Client: The target is a stress-response A/B barrel domain-containing protein from Actinomycetes.

Target sequence: MIFHINRLTPKANLGDEQVEACLDLLREVGETCPAVKSYVVGPHPVEGFAYGAVFVIEDLDGYYEYLNHPAHLRLELEGIGLLARFEAFDLTDSDDPEIKAKIEQVQARHFAEHPEIAALVAQAASFTRPGGEG

Starting minibinder: MAREVLERFGFPAEVARIERGDRPSAVAIVLDPDDPAEELADILERYRVGGFTVSLRRVPGRLVVVLEQEDPSRVEEEEVARVLEEALRRARQ

The two are predicted to dock like this:
């Protein structure tokens, strides 16, 4: 299992309706992507972030399917610009000693195939903590 | 075009134009593999062709070279290709 975790704070100038629309982009991924076995979207009351999400994904093939699903592409294209702060990381119960490198390869493949998304993510002010830089 | 110039000089890449209404226009260069991304960024910064601001940015699992310019006409595909070719030719000297 791979637990893909997001922490986020929408930009301060957004109203409640726009914040809810931002969260709905995350919920649509969980509702429509077959590779997502379960998901949570809700408050994240830890200092520095307002909301969080967890997406439960079975394996690396599912992770790639998740990243490239139309709802996830829409989340990236429409959602990144709404955030003042964003952090993503993975938790896994895999025994594979290469799992960190394999997750990074899946992510790298995703961004190579979607240079416009890579550009938006690269310009995000608070996009930190790529999987495993500790 | 820009991608073909990069490939000819040993930087296989995808290229995307970034248009943001409230920020300078930019071009993102996503190398595959991205091992030479720091080298490419250094070359483009050193020769400063076309007056771009060059930065190296991290996304999950990958580095991205970003060229920013205040004048949106300077990020047109043909202009970017000329700028890249000039910088890369000079680096071969």
């Amino acid at each position: 299992m791979i637990f893909h975790i997001n922490r986020l704070t929408p930009k301060a100038n957004l109203g409640d309706e726009q914040v809810e629309a931002c969260l709905d982009l995350l919920r649509e991924v969980g509702e429509t992507c077959p590779a997502v076995k379960s998901y949570v979207v809700g408050p994240h009351p830890v200092e520095g972030f307002a909301y969080g999400a967890v997406f439960v994904i079975e394996d690396l093939d599912g992770y790639y399917e998740y990243l490239n699903h139309p709802a996830h592409l829409r989340l990236e294209l429409e959602g990144i610009g709404l955030l003042a702060r964003f952090e993503a990381f993975d938790l896994t119960d895999s025994d594979d000693p290469e799992i960190k490198a394999k997750i990074e390869q899946v992510q790298a493949r995703h961004f190579a195939e979607h240079p416009e998304i890579a550009a938006l993510v690269a310009q995000a002010a608070s996009f930190t903590r790529p999987g495993g830089e500790g | 075009m820009a991608r073909e110039v990069l490939e000819r000089f040993g930087f296989p890449a995808e290229v995307a134009r970034i248009e943001r209404g409230d920020r300078p226009s930019a071009v993102a260069i996503v190398l595959d593999p991205d091992d030479p991304a720091e080298e490419l960024a250094d070359i483009l910064e050193r020769y400063r062709v076309g007056g771009f601001t060059v930065s190296l940015r991290r996304v999950p699992g990958r580095l991205v070279v970003v060229l920013e310019q205040e004048d949106p006409s300077r990020v047109e595909e043909e202009e970017v290709a000329r700028v890249l070719e000039e910088a890369l030719r000079r680096a071969r000297q």

Consultant: Every structure and outcome here is a computer prediction, with no laboratory measurement behind it.

Client: What's the predicted effect of the binder substitutions A16E, R20N, R58W and G61A on binding?

Consultant: Negative, strongly. The mutant has no reliable placement on the target. In the starting design, the binder's A16 rests against target P115 and E116, so a glutamate there may repel E116. The other substitutions could also contribute.

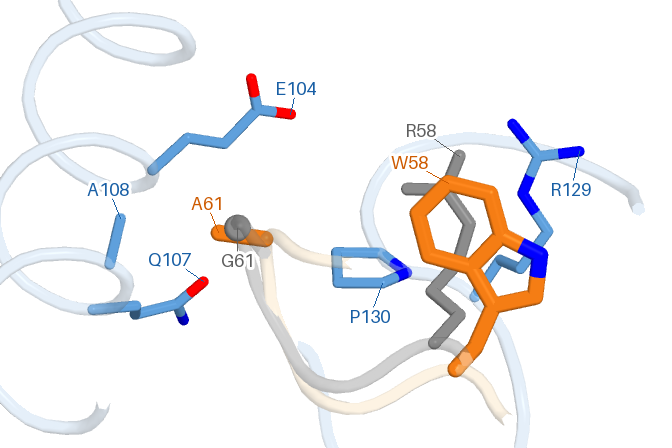
R58W and G61A with target E104, Q107, A108 and R129, showing old side chains in gray, new ones in orange and target residues in blue. Only one of the repeated predictions is pictured each time, with dashes for its possible hydrogen bonds; some don't hold up in repeat predictions, and the text doesn't count them.

Client: Is predicted binding better after R23Q, A28S, R58I and G61H, or not?

Consultant: Not. It's far worse, again without a dependable binding position. Removing the binder's R23 from beside target K11 should ease repulsion, but serine puts a polar group where A28 meets target A119, and histidine adds bulk to a loop skimming target E104, Q107 and A108.

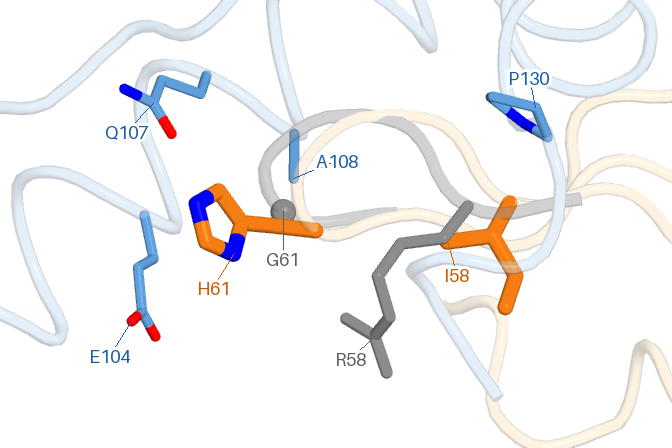
G61H and R58I with target E104, Q107, A108 and P130.

Client: Tell me whether V59M with G61I leaves predicted binding better or worse than the starting design.

Consultant: Much worse, with no trustworthy arrangement. The binder's V59, on strand 3, nestles against target F111, V121 and A122. Methionine may be too long there, or the loop may need glycine's freedom to bend.

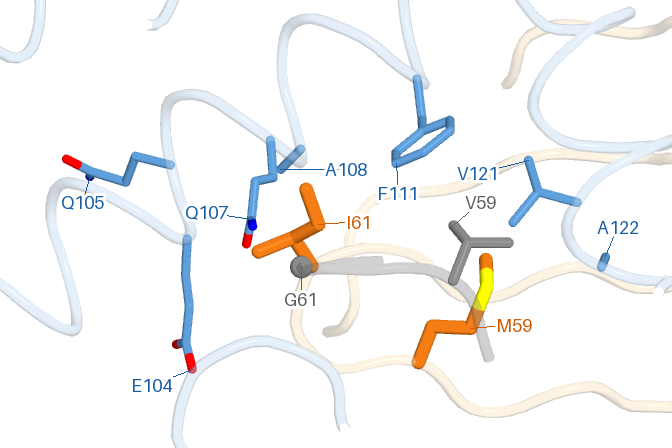
V59M and G61I laid onto the earlier pose, with target Q107, A108, F111, V121 and A122.

Client: What's the predicted effect of A26Q, V49I, R58E and R62K?

Consultant: Positive, strongly, making this the best design so far. On binder strand 2, Q26 hydrogen-bonds to target Q123, which alanine only grazed. E58 forms a salt bridge with target R129, where arginine had no lasting partner. K62 still touches target A108 but gives up arginine's backbone hydrogen bond there and its contacts with F111 and A112. I49 stays off the interface. The new polar pairings plausibly help, though neither is isolated.

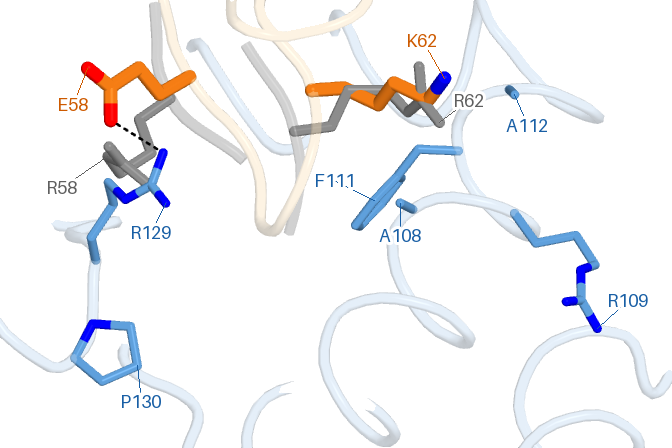
R62K and R58E with target A108, F111, A112 and R129.

Client: Is predicted binding better after A16N, R23H, P60L and G61D?

Consultant: No, far worse, and the mutant finds no convincing position. The binder's P60 lies against target Q107, F111 and F127. Replacing both it and G61 may reshape their loop, while aspartate brings negative charge near target E104.

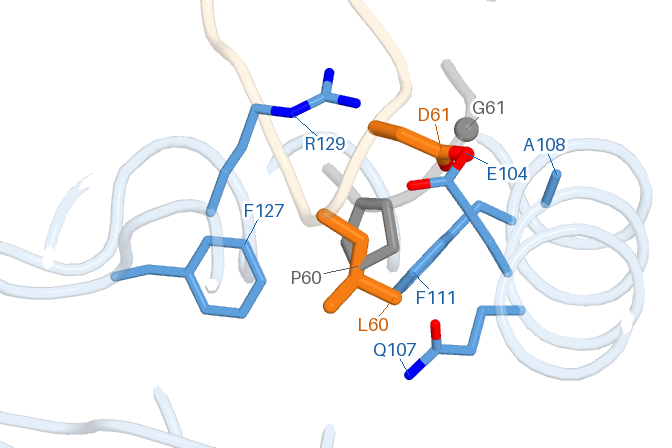
P60L and G61D laid onto the earlier pose, with target E104, Q107, F111 and F127.

Client: Does V66I with R74P leave predicted binding better or worse than the best design so far?

Consultant: Better, so both carry forward. On binder strand 4, I66 leans on target Q123 as valine did, perhaps fitting more snugly. Position 74 has no regular target contact either way, though proline may stiffen its loop. The binder's E58 loses its contact with target R129, so the contacts don't readily explain the gain.

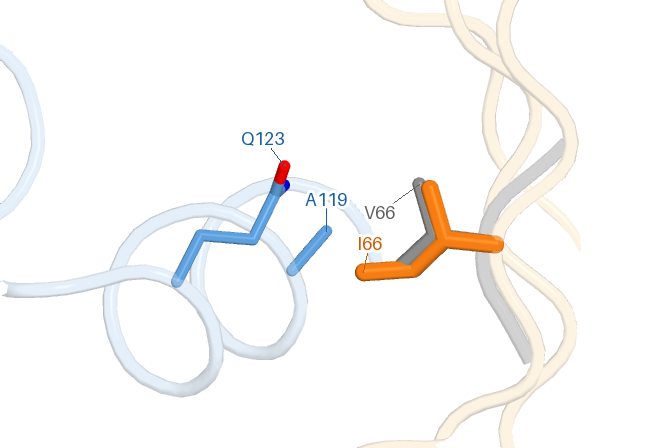
V66I with target A119 and Q123.

Client: What's the predicted effect of I49V, E58R, K62R and P74R?

Consultant: Negative, strongly. These restore starting residues while keeping Q26 and I66, so those two alone don't sustain the gains. R62 touches target A112 but loses lysine's contact with A108, and the binder's E14 leaves A112. Position 58 only brushes target A122 either way, and 49 and 74 remain off the interface. These small changes hardly explain so large a drop.

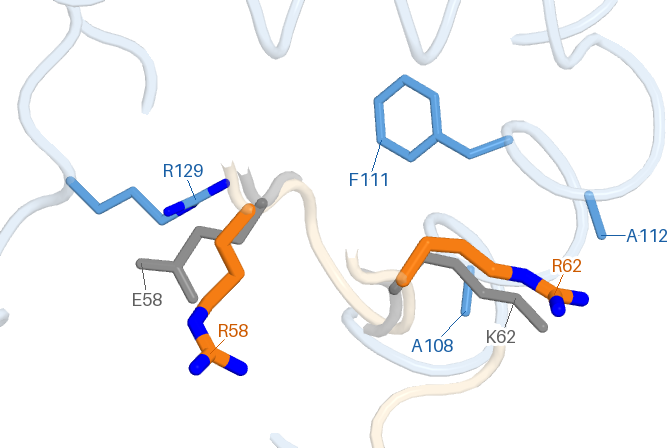
K62R and E58R with target A108, F111, A112 and R129.

Client: Is binding expected to be better after V59F, P60W, K62M and E68Y, or not?

Consultant: Not. It's much worse, with no credible docking. The binder's V59 already fits among target F111, A118, V121 and A122, with P60 alongside on Q107 and F111. Large aromatic rings may overcrowd that hydrophobic patch.

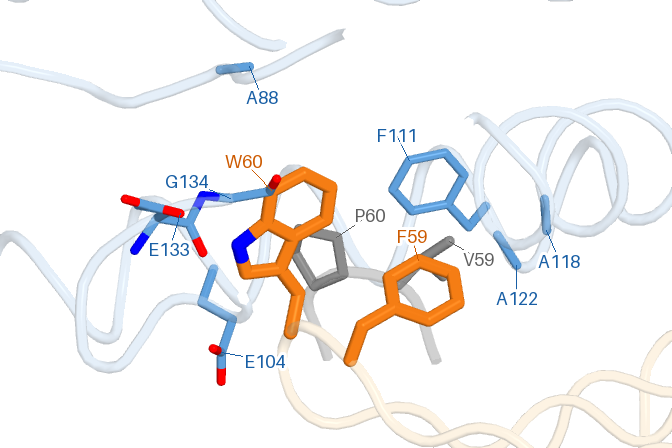
P60W and V59F laid onto the earlier pose, with target F111, A118 and A122.

Client: Tell me whether A16V with I66Y comes out better or worse in the prediction.

Consultant: Worse. V16 keeps alanine's contacts with target P115 and E116, and Y66 adds hydrogen bonds to the backbone of target A119 and Q123. But the binder shifts: its E14, I18 and K62 lose target A112, E116 and A108, respectively. The new bonds apparently don't compensate, even with a salt bridge gained between binder D22 and target K11.

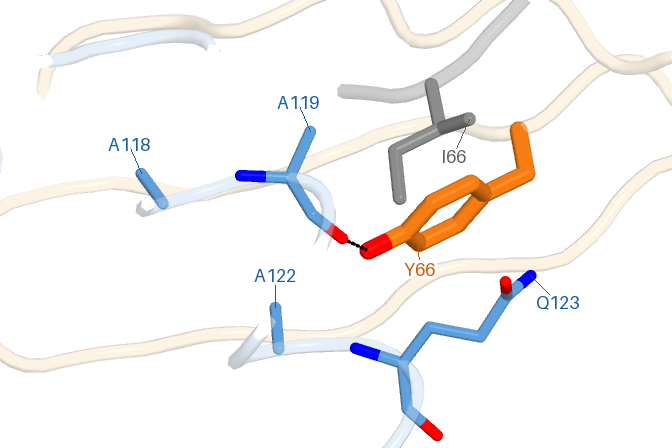
I66Y with target A118, A119, A122 and Q123.

Client: What's the predicted effect of A16V, E58D, V59T and K62E?

Consultant: Strongly negative, with no reliable placement. Threonine resembles valine in shape but brings a hydroxyl to the hydrophobic patch around target F111, which may be costly. K62E also reverses the charge beside target A108 and A112.

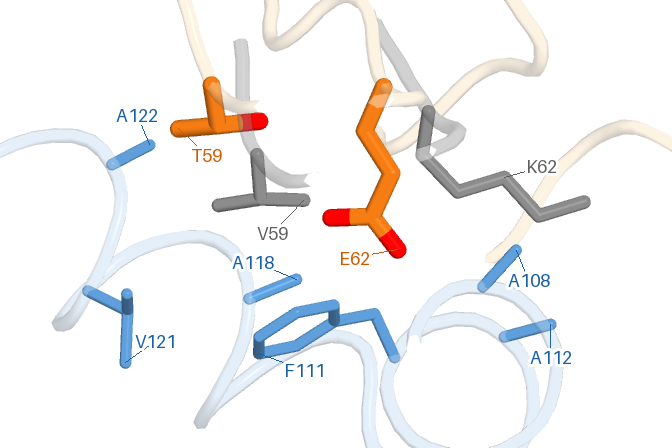
V59T and K62E laid onto the earlier pose, with target A108, F111, A112 and V121.

Client: Is predicted binding better after A16V and I66L?

Consultant: No, far worse. L66 still touches target Q123, while V16 keeps E116 but trades target P115 for A119. The binder shifts, and its E14, I18 and K62 lose the same contacts as in the I66Y mutant. Their shared valine may be too bulky for position 16, although both mutants also replace I66.

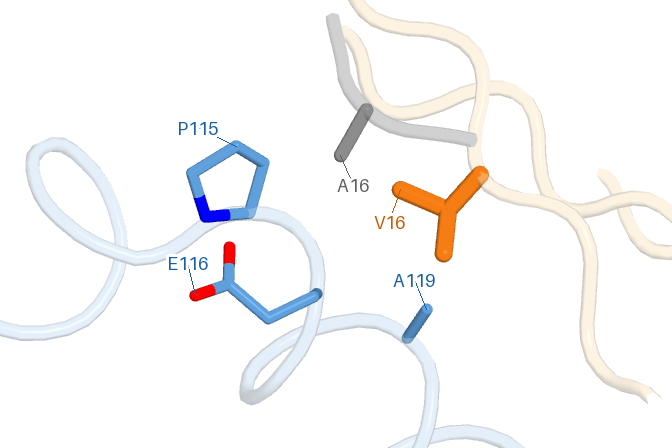
A16V with target P115, E116 and A119.

Client: Do V59A, P60Q, G61D and E68D leave predicted binding better or worse?

Consultant: Much worse, and the binder's position becomes uncertain. Alanine probably underfills the space valine occupies against target F111 and V121, while the neighboring loop loses both its rigid proline and its flexible glycine.

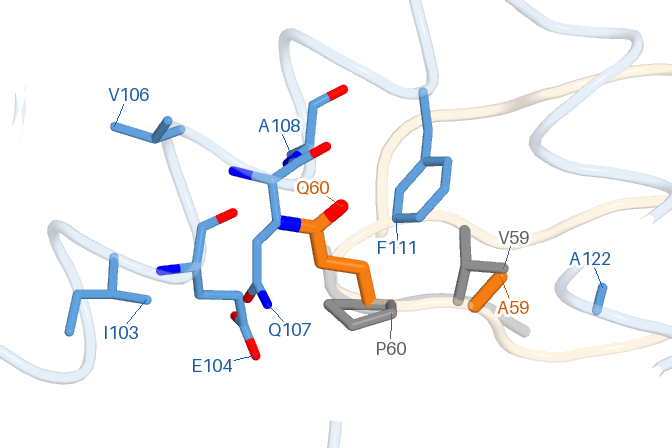
P60Q and V59A laid onto the earlier pose, with target Q107, F111 and A122.

Client: What's the predicted effect of I18L with S55R?

Consultant: Neutral, so neither is kept. On binder strand 1, L18 retains isoleucine's contact with target E116 and also reaches A119 and L120. R55 just grazes target Q123, where serine had no consistent contact. Touching more of the target doesn't necessarily improve a design.

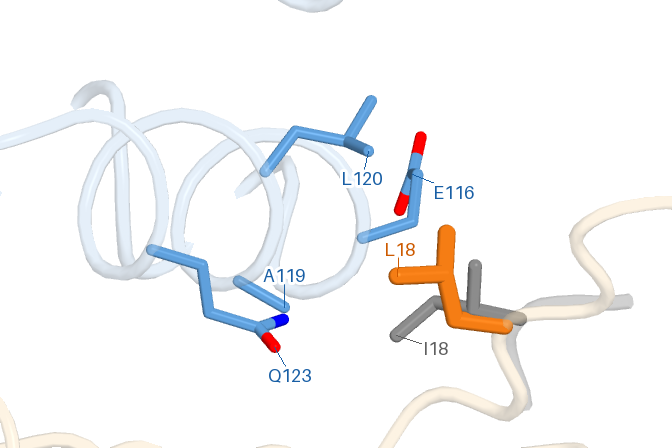
I18L with target E116, A119, L120 and Q123.

Client: Is predicted binding better after A16L, R20L, R57T and V59Y, or not?

Consultant: Not. It's far worse, without a dependable arrangement. Leucine cannot make the hydrogen bond from the binder's R20 to the backbone of target L77, and threonine may fall short of target A122, which R57 touches. Positions 16 and 59 also gain bulk they may have no room for.

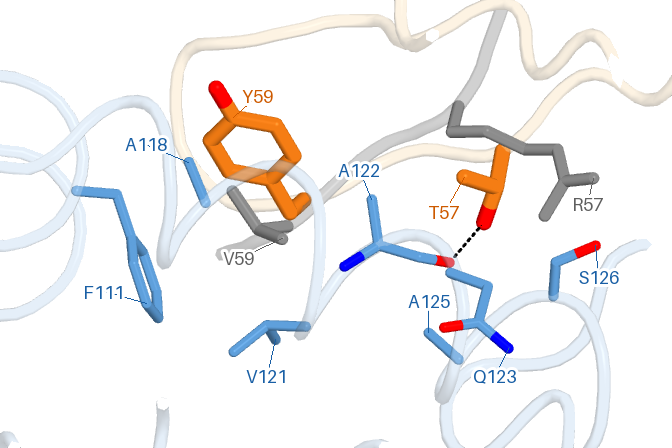
V59Y and R57T with target F111, A118, V121 and A122.

Client: Tell me whether R20H, E58P, P60S and K62L leave predicted binding better or worse than the best design so far.

Consultant: Much worse, with the binder displaced. H20 hydrogen-bonds to target Q123 in place of L77. S60 keeps proline's contacts with target Q107 and F111, and L62 trades target A108 for F111. P58 has no lasting contact, but proline may distort strand 3, and the neighboring V59 loses target A118.

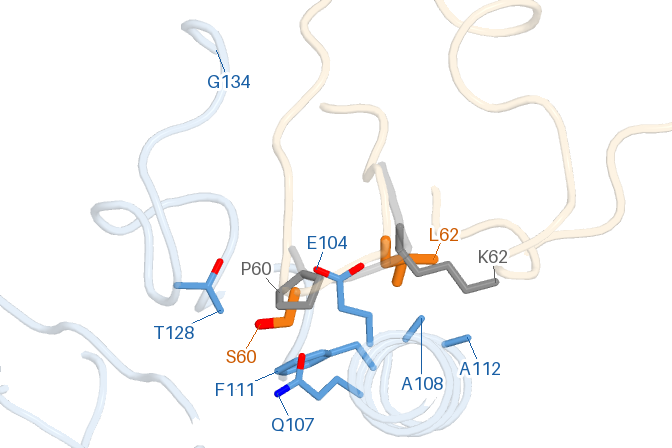
P60S and K62L with target Q107, A108, F111 and A112.

Client: What's the predicted effect of I18M, A28V, G61R and E68L?

Consultant: Strongly negative, with no convincing placement. The binder's I18 rests on target E116, and A28 lightly touches target P115 and A119, where valine might crowd the helix. Arginine may strain the loop at 61, but the cause can't be singled out.

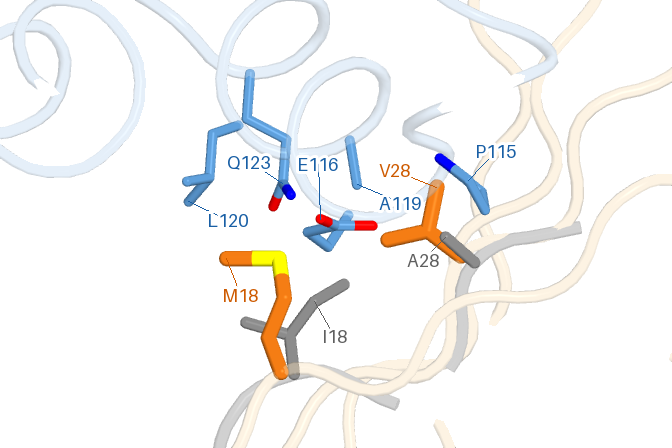
I18M and A28V laid onto the earlier pose, with target P115, E116, A119 and L120.

Client: Which design is best overall?

Consultant: The one carrying A26Q, V49I, R58E, R62K, V66I and R74P. It is predicted to bind far better than the start, and its interface is modelled with confidence.

Final sequence: MAREVLERFGFPAEVARIERGDRPSQVAIVLDPDDPAEELADILERYRIGGFTVSLREVPGKLVVILEQEDPSPVEEEEVARVLEEALRRARQ

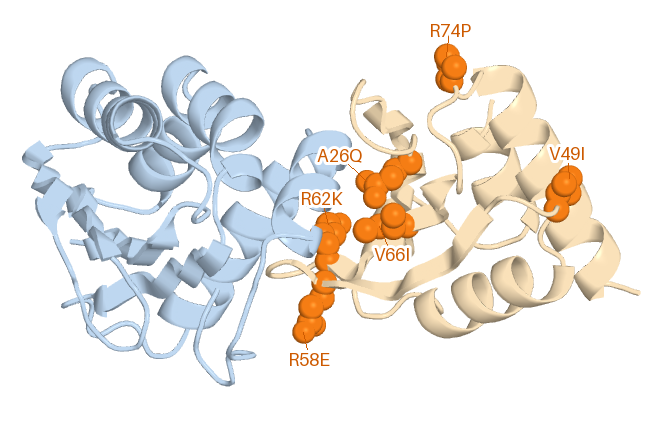
The final complex, with the target pale blue, the binder pale orange and side chains that differ from the start as orange spheres.

Client: What does this target want from a binder?

Consultant: The predictions favor a sheet lying closely against the target's helices from E104 to Q123. At its center, the binder's V59 offers a compact hydrophobic side chain to target F111, A118, V121 and A122. Beside it, P60 meets target Q107 and F111, G61 probably lets the loop turn, and K62 reaches target A108 and A112.

The binder's small A16, with E14, I18 and V30, covers target P115 and E116, while R57 and V64 flank target A122. Target Q123 takes a polar partner in Q26 and a branched hydrophobic one in I66, and the binder's R20 donates a hydrogen bond to the backbone of target L77.

The predictions argue against enlarging binder position 16, replacing V59, P60 or G61, or restoring the starting residues at 49, 58, 62 and 74 together. Because every mutant combines substitutions, these preferences remain inferences.